The target was a DUF4440 domain-containing protein from Hyphomicrobiales.

Target sequence: MTSTLLDIARQEIVELHEFFVRWFVDDGSPAPDFSRFEKAMAADMTMIPPEGVILDRAAVVEHVRSARGKVAGDFSITIEDVWSAYEDQNSILACYVEVQWRNGQWSRRRSSVLLSKNSSAPLGIEWRHLHETWLQAPNASQAV

Starting nanobody, numbered sequentially along the chain: EVQLVESGGGLVQAGGSLRLSCVASGITLDGNLLAWYRQPPGNERDWVATIVLDITAEADSVKGRFTVSRDNAKNTLYLQMNSLEPEDTATYYCWDYLNNIWGQGTLVTVSS

The two are predicted to dock like this:
Amino acid sequence: MTSTLLDIARQEIVELHEFFVRWFVDDGSPAPDFSRFEKAMAADMTMIPPEGVILDRAAVVEHVRSARGKVAGDFSITIEDVWSAYEDQNSILACYVEVQWRNGQWSRRRSSVLLSKNSSAPLGIEWRHLHETWLQAPNASQAV
Amino acid sequence: EVQLVESGGGLVQAGGSLRLSCVASGITLDGNLLAWYRQPPGNERDWVATIVLDITAEADSVKGRFTVSRDNAKNTLYLQMNSLEPEDTATYYCWDYLNNIWGQGTLVTVSS
């Protein structure tokens, strides 16, 4: 068992969320390269967001593609508490907390991700399955 | 500015139907992950249904009775509620995941 797989997984999780911030917000700077995200998604990847819908790769990729510039203003993501629940020579089940600041509200989700080695992926590791649950769901803002 | 406005709530007898609408302005809903939540009187906000692209999911308590959909040309999210029960009484909110924006809510009251 090698500690370098966890280090690579941490870097991939952080870098992909940095991509999301730059991709979703249009602050006038050039968009990052969408292929950085797309090439990191395994051909058979699936994702379950906290709402429980099951998304295949096509749905995940198209959702992200369509979201370019759709987040107004104040948006940041911090990744916390990355650890390995299981790993073997080629794969790691990594767990982490994603903390978002978005439109004046904090949210926190706990995520588990199966990442596998693939030399064609940007950091040599690809996302195969992501499952998320709320630790702190975004609070409703009562307008009017 | 991004806004979501719900409408279509009201008083209905048990077994009846309502269709809720959520009209968006300042953002296109196409491709977005959108959800309906509801808040029963005196309780926390509960998830009801989610739609992203053509993929939908519904809470077990409403499966087979509620259908979420959207019309991208009208920039509107819908919730079709059939076979309503008194337990469905709540304020219903639409939510855009990407911007974390909620509507003001529309009240649905189901009488026995």

All structures and effects on binding came from a computational model, and none was measured.

## Variant 1: W95I/N99F

The binder's CDR3 residue Trp95 rested against target Pro138, while Asn99 hydrogen-bonded to target Lys70, Ala72 and Asn103. With W95I/N99F, predicted affinity decreased sharply, and the starting sequence remained the working design. No reliable binding mode emerged, so the loss of either the aromatic surface or the polar amide could have been responsible.

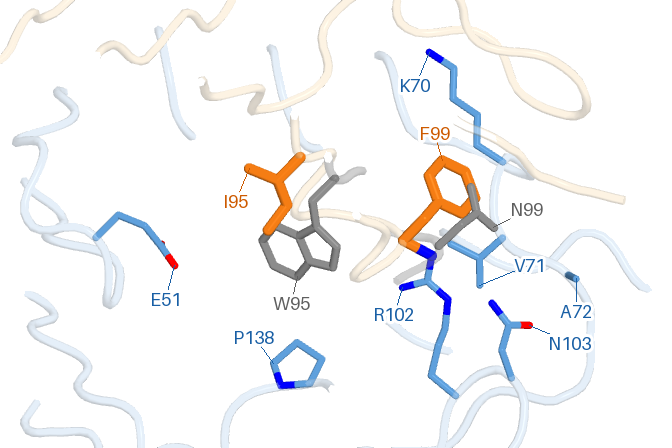
W95I/N99F, with old side chains in gray, new ones in orange, and target residues including Lys70, Ala72 and Pro138 in blue. In every panel, a dashed line is a polar contact in that particular model; the description keeps to bonds found in a majority of the models.

## Variant 2: V52W/L53F

In CDR2, Val52 contacted target Leu55 and His63, and Leu53 lay against target Ala59 and Glu62. V52W/L53F was predicted to destabilize the complex severely. The binder could not be placed with confidence; two aromatic rings may have been too bulky beside the target helix.

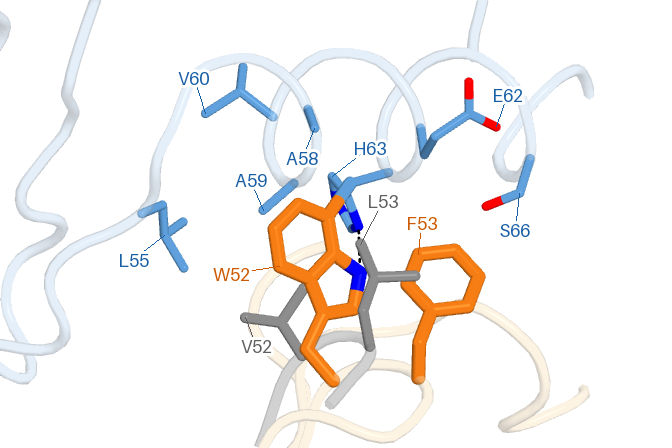
V52W/L53F near target Leu55, Ala59, Glu62 and His63.

## Variant 3: L33E/N99F

L33E/N99F replaced Leu33, a CDR1 residue that grazed target Pro49 and His63, along with the hydrogen-bonding Asn99. Predicted affinity was essentially unchanged, and neither mutation was kept. Glu33 packed against target Pro49 but approached the like charge of Glu51, Phe99 leaned on target Lys70, and Thr50 gained contact with target Val53. New packing may have offset the repulsion and lost hydrogen bonds. That Phe99 was tolerated here made W95I the likelier culprit in variant 1.

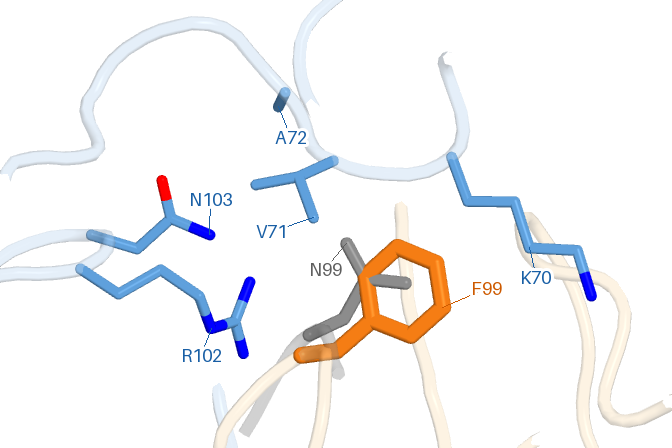
N99F beside target Lys70, Ala72 and Asn103.

## Variant 4: T50D/L53I

T50D/L53I altered the CDR2 contacts of Thr50 with target Glu51 and of Leu53 with the target helix. A large decrease in predicted affinity followed. The modelled arrangement was uncertain, but repulsion between Asp50 and target Glu51 was plausible, as was a poorer fit of the β-branched isoleucine.

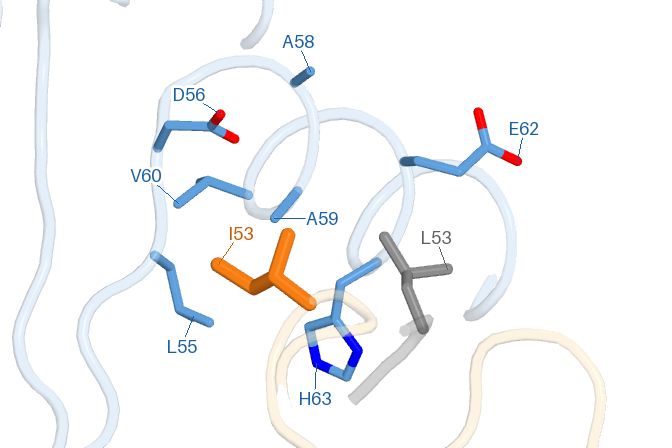
L53I, overlaid on the working design's pose, near target Ala59 and Glu62.

## Variant 5: T50S/N99R/I101L

Thr50 adjoined target Glu51, Asn99 bonded to the backbone of target Lys70 and Ala72, and Ile101 in CDR3 only brushed target Asn103. T50S/N99R/I101L was predicted to destabilize the complex greatly, leaving no dependable structure. Arginine may have been ill suited near target Lys70 and Arg102, although the three effects could not be separated.

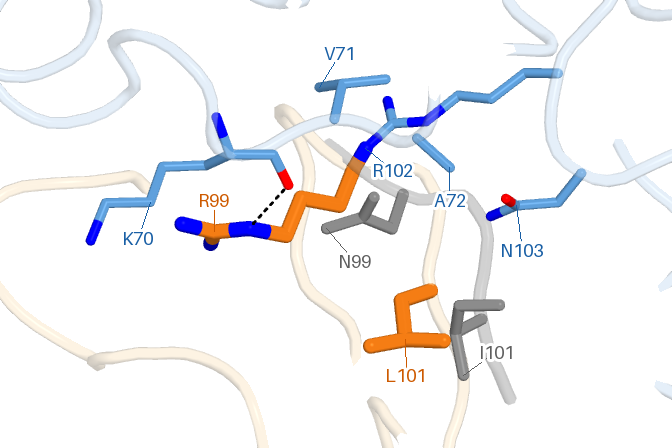
N99R/I101L near target Lys70, Arg102 and Asn103.

## Variant 6: G31S/L98R

Gly31 in CDR1 made a backbone hydrogen bond to target His63. Leu98 in CDR3 nestled among target Phe24, Ala67, Lys70 and Val71, with its backbone bonded to target Arg102. Predicted affinity decreased steeply with G31S/L98R. The new contacts were unresolved, but a positive charge would probably suit this largely nonpolar pocket poorly, and serine may have crowded the glycine site.

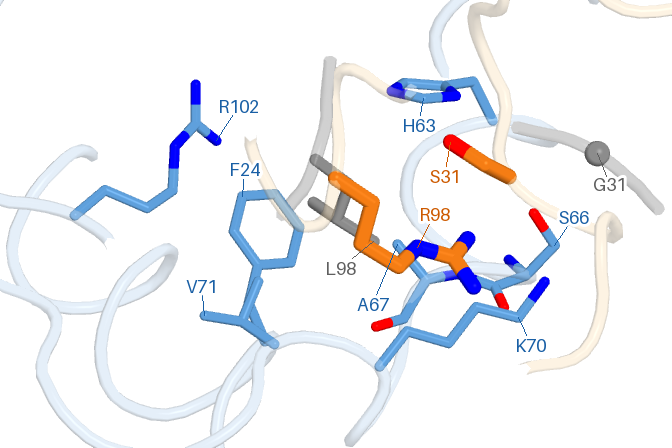
G31S/L98R, superimposed on the working design's pose, with target Phe24, His63, Lys70 and Val71.

## Variant 7: L53K/L98N

L53K/L98N exchanged two binder leucines, one on target Ala59 and Glu62 and the other in the target's Phe24 pocket. The pair was predicted to be strongly destabilizing, and no convincing complex was obtained. Any attraction between Lys53 and target Glu62 was presumably outweighed by lost hydrophobic packing.

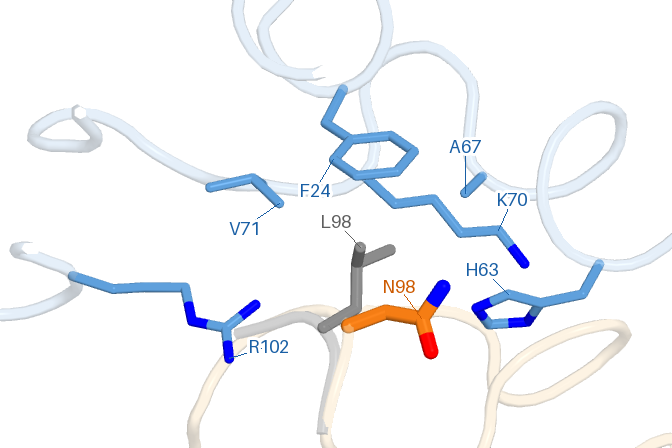
L98N, placed on the working design's pose, among target Phe24, Ala67 and Val71.

## Variant 8: Y97S/L98D

Tyr97 in CDR3 packed against and hydrogen-bonded to target Arg109, and its backbone bonded to target Arg102. Y97S/L98D changed both this residue and the pocket-filling Leu98. Predicted affinity decreased. Without a trustworthy structure the cause remained open, though burying a carboxylate among nonpolar groups is generally costly.

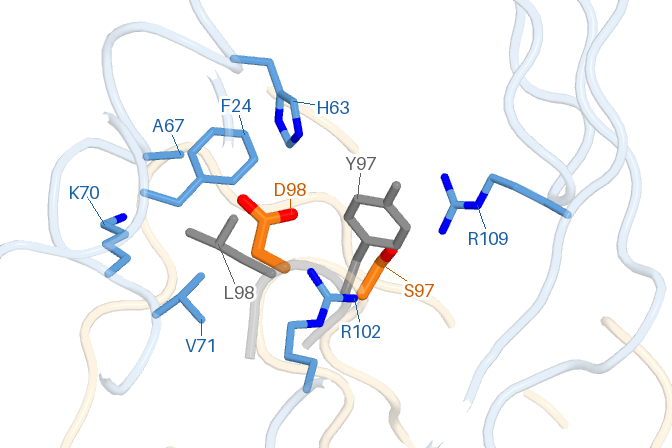
Y97S/L98D with target Phe24, Val71, Arg102 and Arg109.

## Variant 9: D30W/A57M

The backbone of Asp30 in CDR1 bonded to target Lys70, and Ala57 in CDR2 touched target Val53. D30W/A57M brought a large decrease in predicted affinity and an ill-defined binding mode. One or both larger side chains may have obstructed close approach.

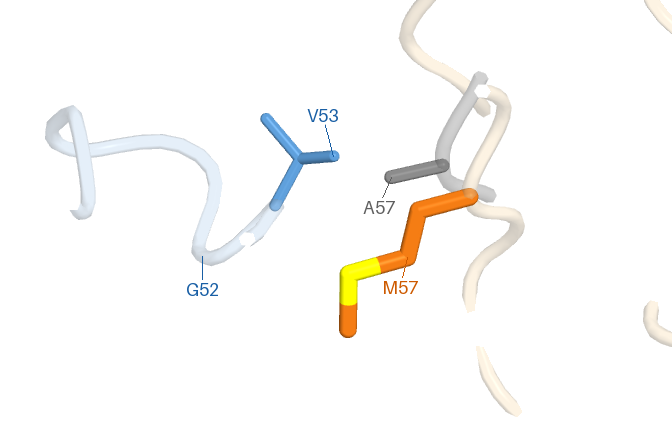
A57M beside target Gly52 and Val53.

## Variant 10: G31P/L53S

G31P/L53S replaced Gly31, the backbone partner of target His63, and Leu53, which covered target Ala59 and Glu62. The complex was predicted to be far less stable, and its geometry was uncertain. Proline restricts the backbone and lacks an amide hydrogen, while serine offers little nonpolar surface; either could explain the result.

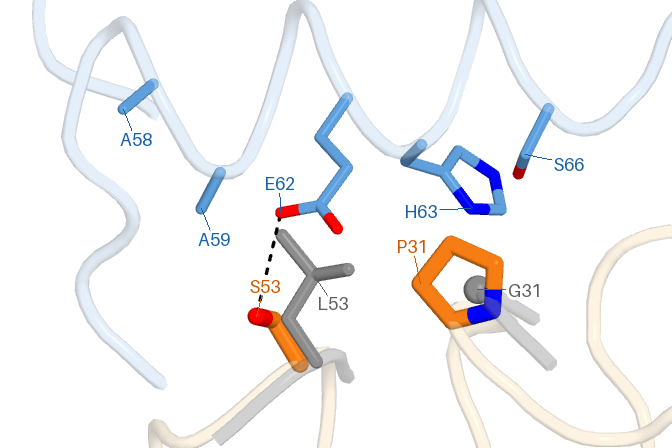
G31P/L53S near target Ala59, Glu62 and His63.

## Variant 11: T28D/Y97S

Thr28 in CDR1 hydrogen-bonded to target Lys70 through both backbone and side chain, and Tyr97 lay against target Arg109. With T28D/Y97S, predicted affinity increased greatly, and this variant became the working design.

Asp28 and Ser97 retained only the backbone bonds, to target Lys70 and Arg102 respectively. Binder Leu33 gained packing with target Glu51, as did Thr50 with target Val53, while Asn99 lost its bond to target Asn103. These contacts did not readily explain so large a gain. Aspartate may have complemented the lysine's charge, or removing the tyrosine ring may have let the binder settle better. The result also pointed to L98D as the liability in variant 8.

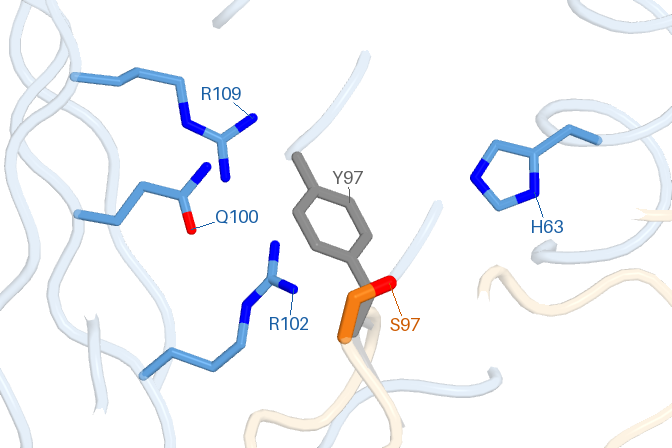
Y97S near target Arg102 and Arg109.

## Variant 12: D30S/N100E

Asp30 made a backbone bond to target Lys70. Asn100 in CDR3 contacted target Arg102 and Pro138 and hydrogen-bonded to target Asn103 and Gln105. D30S/N100E was predicted to stabilize the complex, and both mutations were carried forward.

Ser30 preserved the backbone bond. Glu100 kept the packing and traded the old hydrogen bonds for salt bridges to target Arg102 and Arg109 and a bond to target Ser107. Binder Thr50, Trp95 and Ser97 gained hydrogen bonds to target Glu51, whereas Trp47 lost its packing there, and Val52 and Ile55 lost theirs on target Leu55. Charge pairing with the arginines was the likeliest benefit, although N100E was not tested alone.

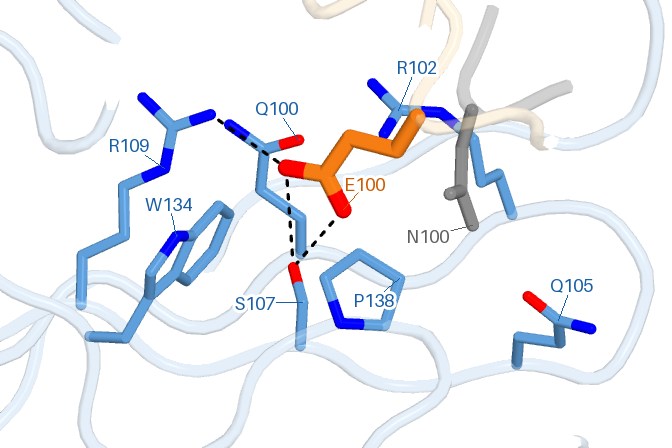
N100E with target Arg102, Ser107, Arg109 and Pro138.

## Variant 13: N32L/D54K/A57D

Asn32 in CDR1 hydrogen-bonded to target Lys70. In CDR2, Asp54 had no persistent partner, and Ala57 now only skimmed target Val53. N32L/D54K/A57D increased predicted affinity and entered the working design.

Leu32 packed against target Ala67 and Lys70. Lys54 found no lasting contact, Asp57 lightly touched target Gly52 and Val53, and Thr50 lost its bond to the target Glu51 backbone. Leucine plausibly suited the alanine methyl group and the lysine's aliphatic stem, but contributions from the charge changes could not be excluded.

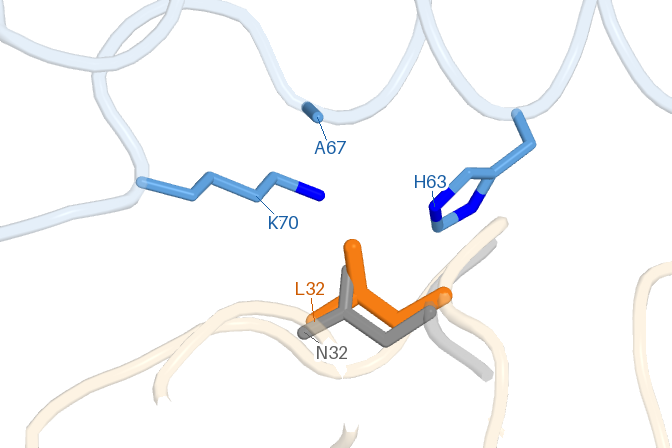
N32L beside target His63, Ala67 and Lys70.

## Variant 14: L33N/T50A

Leu33 by now lay against target Pro49 and Glu51, and Thr50 against target Val53. Substantial destabilization was predicted for L33N/T50A, which was not retained. No clear binding mode remained, possibly because the mutations removed packing surface from this target loop.

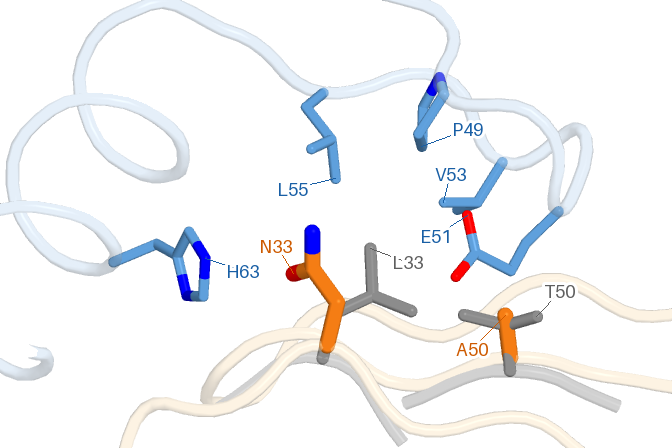
L33N/T50A near target Pro49, Glu51 and Val53.

## Variant 15: T50G/N99E/E100Q

Thr50 touched target Val53, Asn99 bonded to the target Lys70 backbone, and Glu100 bridged target Arg102 and Arg109. Predicted affinity decreased sharply with T50G/N99E/E100Q. Gly50 and Glu99 made only marginal contacts, and Gln100 kept its packing on target Pro138 but lost the salt bridges. Binder Leu32 shifted from target Lys70 to Ser66, Leu33 replaced Gly31 as the partner of target His63, and Trp95 lost contact with target Trp134. Neutralizing position 100 probably contributed, alongside the other losses.

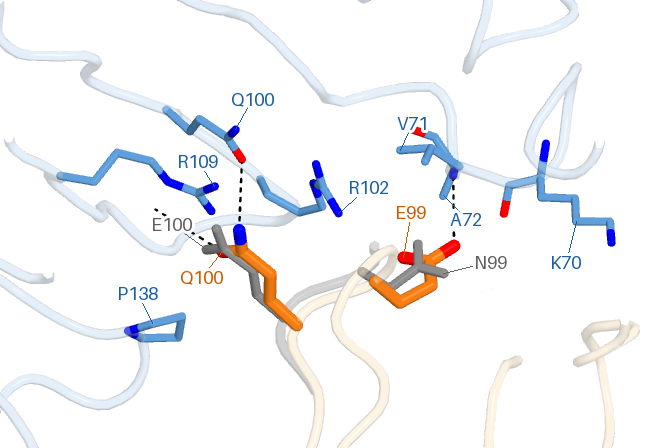
N99E/E100Q with target Lys70, Arg102, Arg109 and Pro138.

## The resulting design

Variant 13 was the best overall, carrying T28D/D30S/N32L/D54K/A57D/Y97S/N100E. Its predicted affinity was far above that of the starting nanobody, and its confidently modelled interface included a salt bridge from Asp28 to target Lys70.

Final sequence: EVQLVESGGGLVQAGGSLRLSCVASGIDLSGLLLAWYRQPPGNERDWVATIVLKITDEADSVKGRFTVSRDNAKNTLYLQMNSLEPEDTATYYCWDSLNEIWGQGTLVTVSS

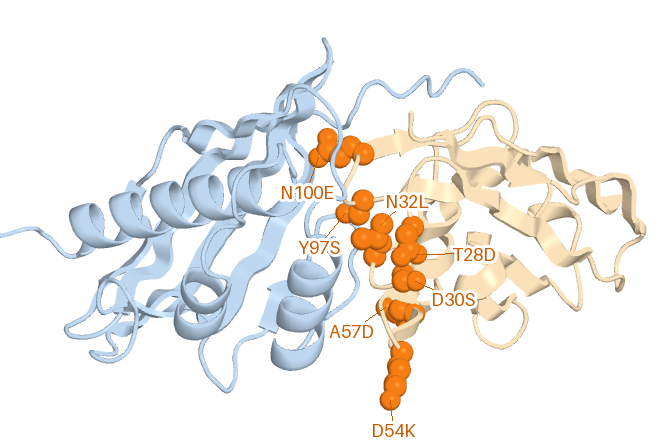
The final complex, with the target in pale blue, the binder in pale orange and the mutated side chains as orange spheres.

## What the predictions favored

The predictions favored a binder that surrounded target Lys70, using an acid at position 28, backbone bonds from positions 28 and 30, and Asn99 against the lysine's backbone. Leucines at binder positions 32 and 98 covered the adjoining nonpolar surface, and glutamate at 100 paired with target Arg102 and Arg109. Trp95 and a small polar residue at 97 engaged target Glu51. Leu33 and Thr50 supplied packing on that loop, and Leu53 on the nearby helix.

Disfavored variants put polar or charged residues at binder position 98, placed aromatics at 52 and 53, enlarged 30 and 57 together, or replaced Gly31, Thr50, Leu53, Trp95 or Glu100. Because every mutation came with others, these were predicted preferences for combinations, and the role of each single residue remained an inference.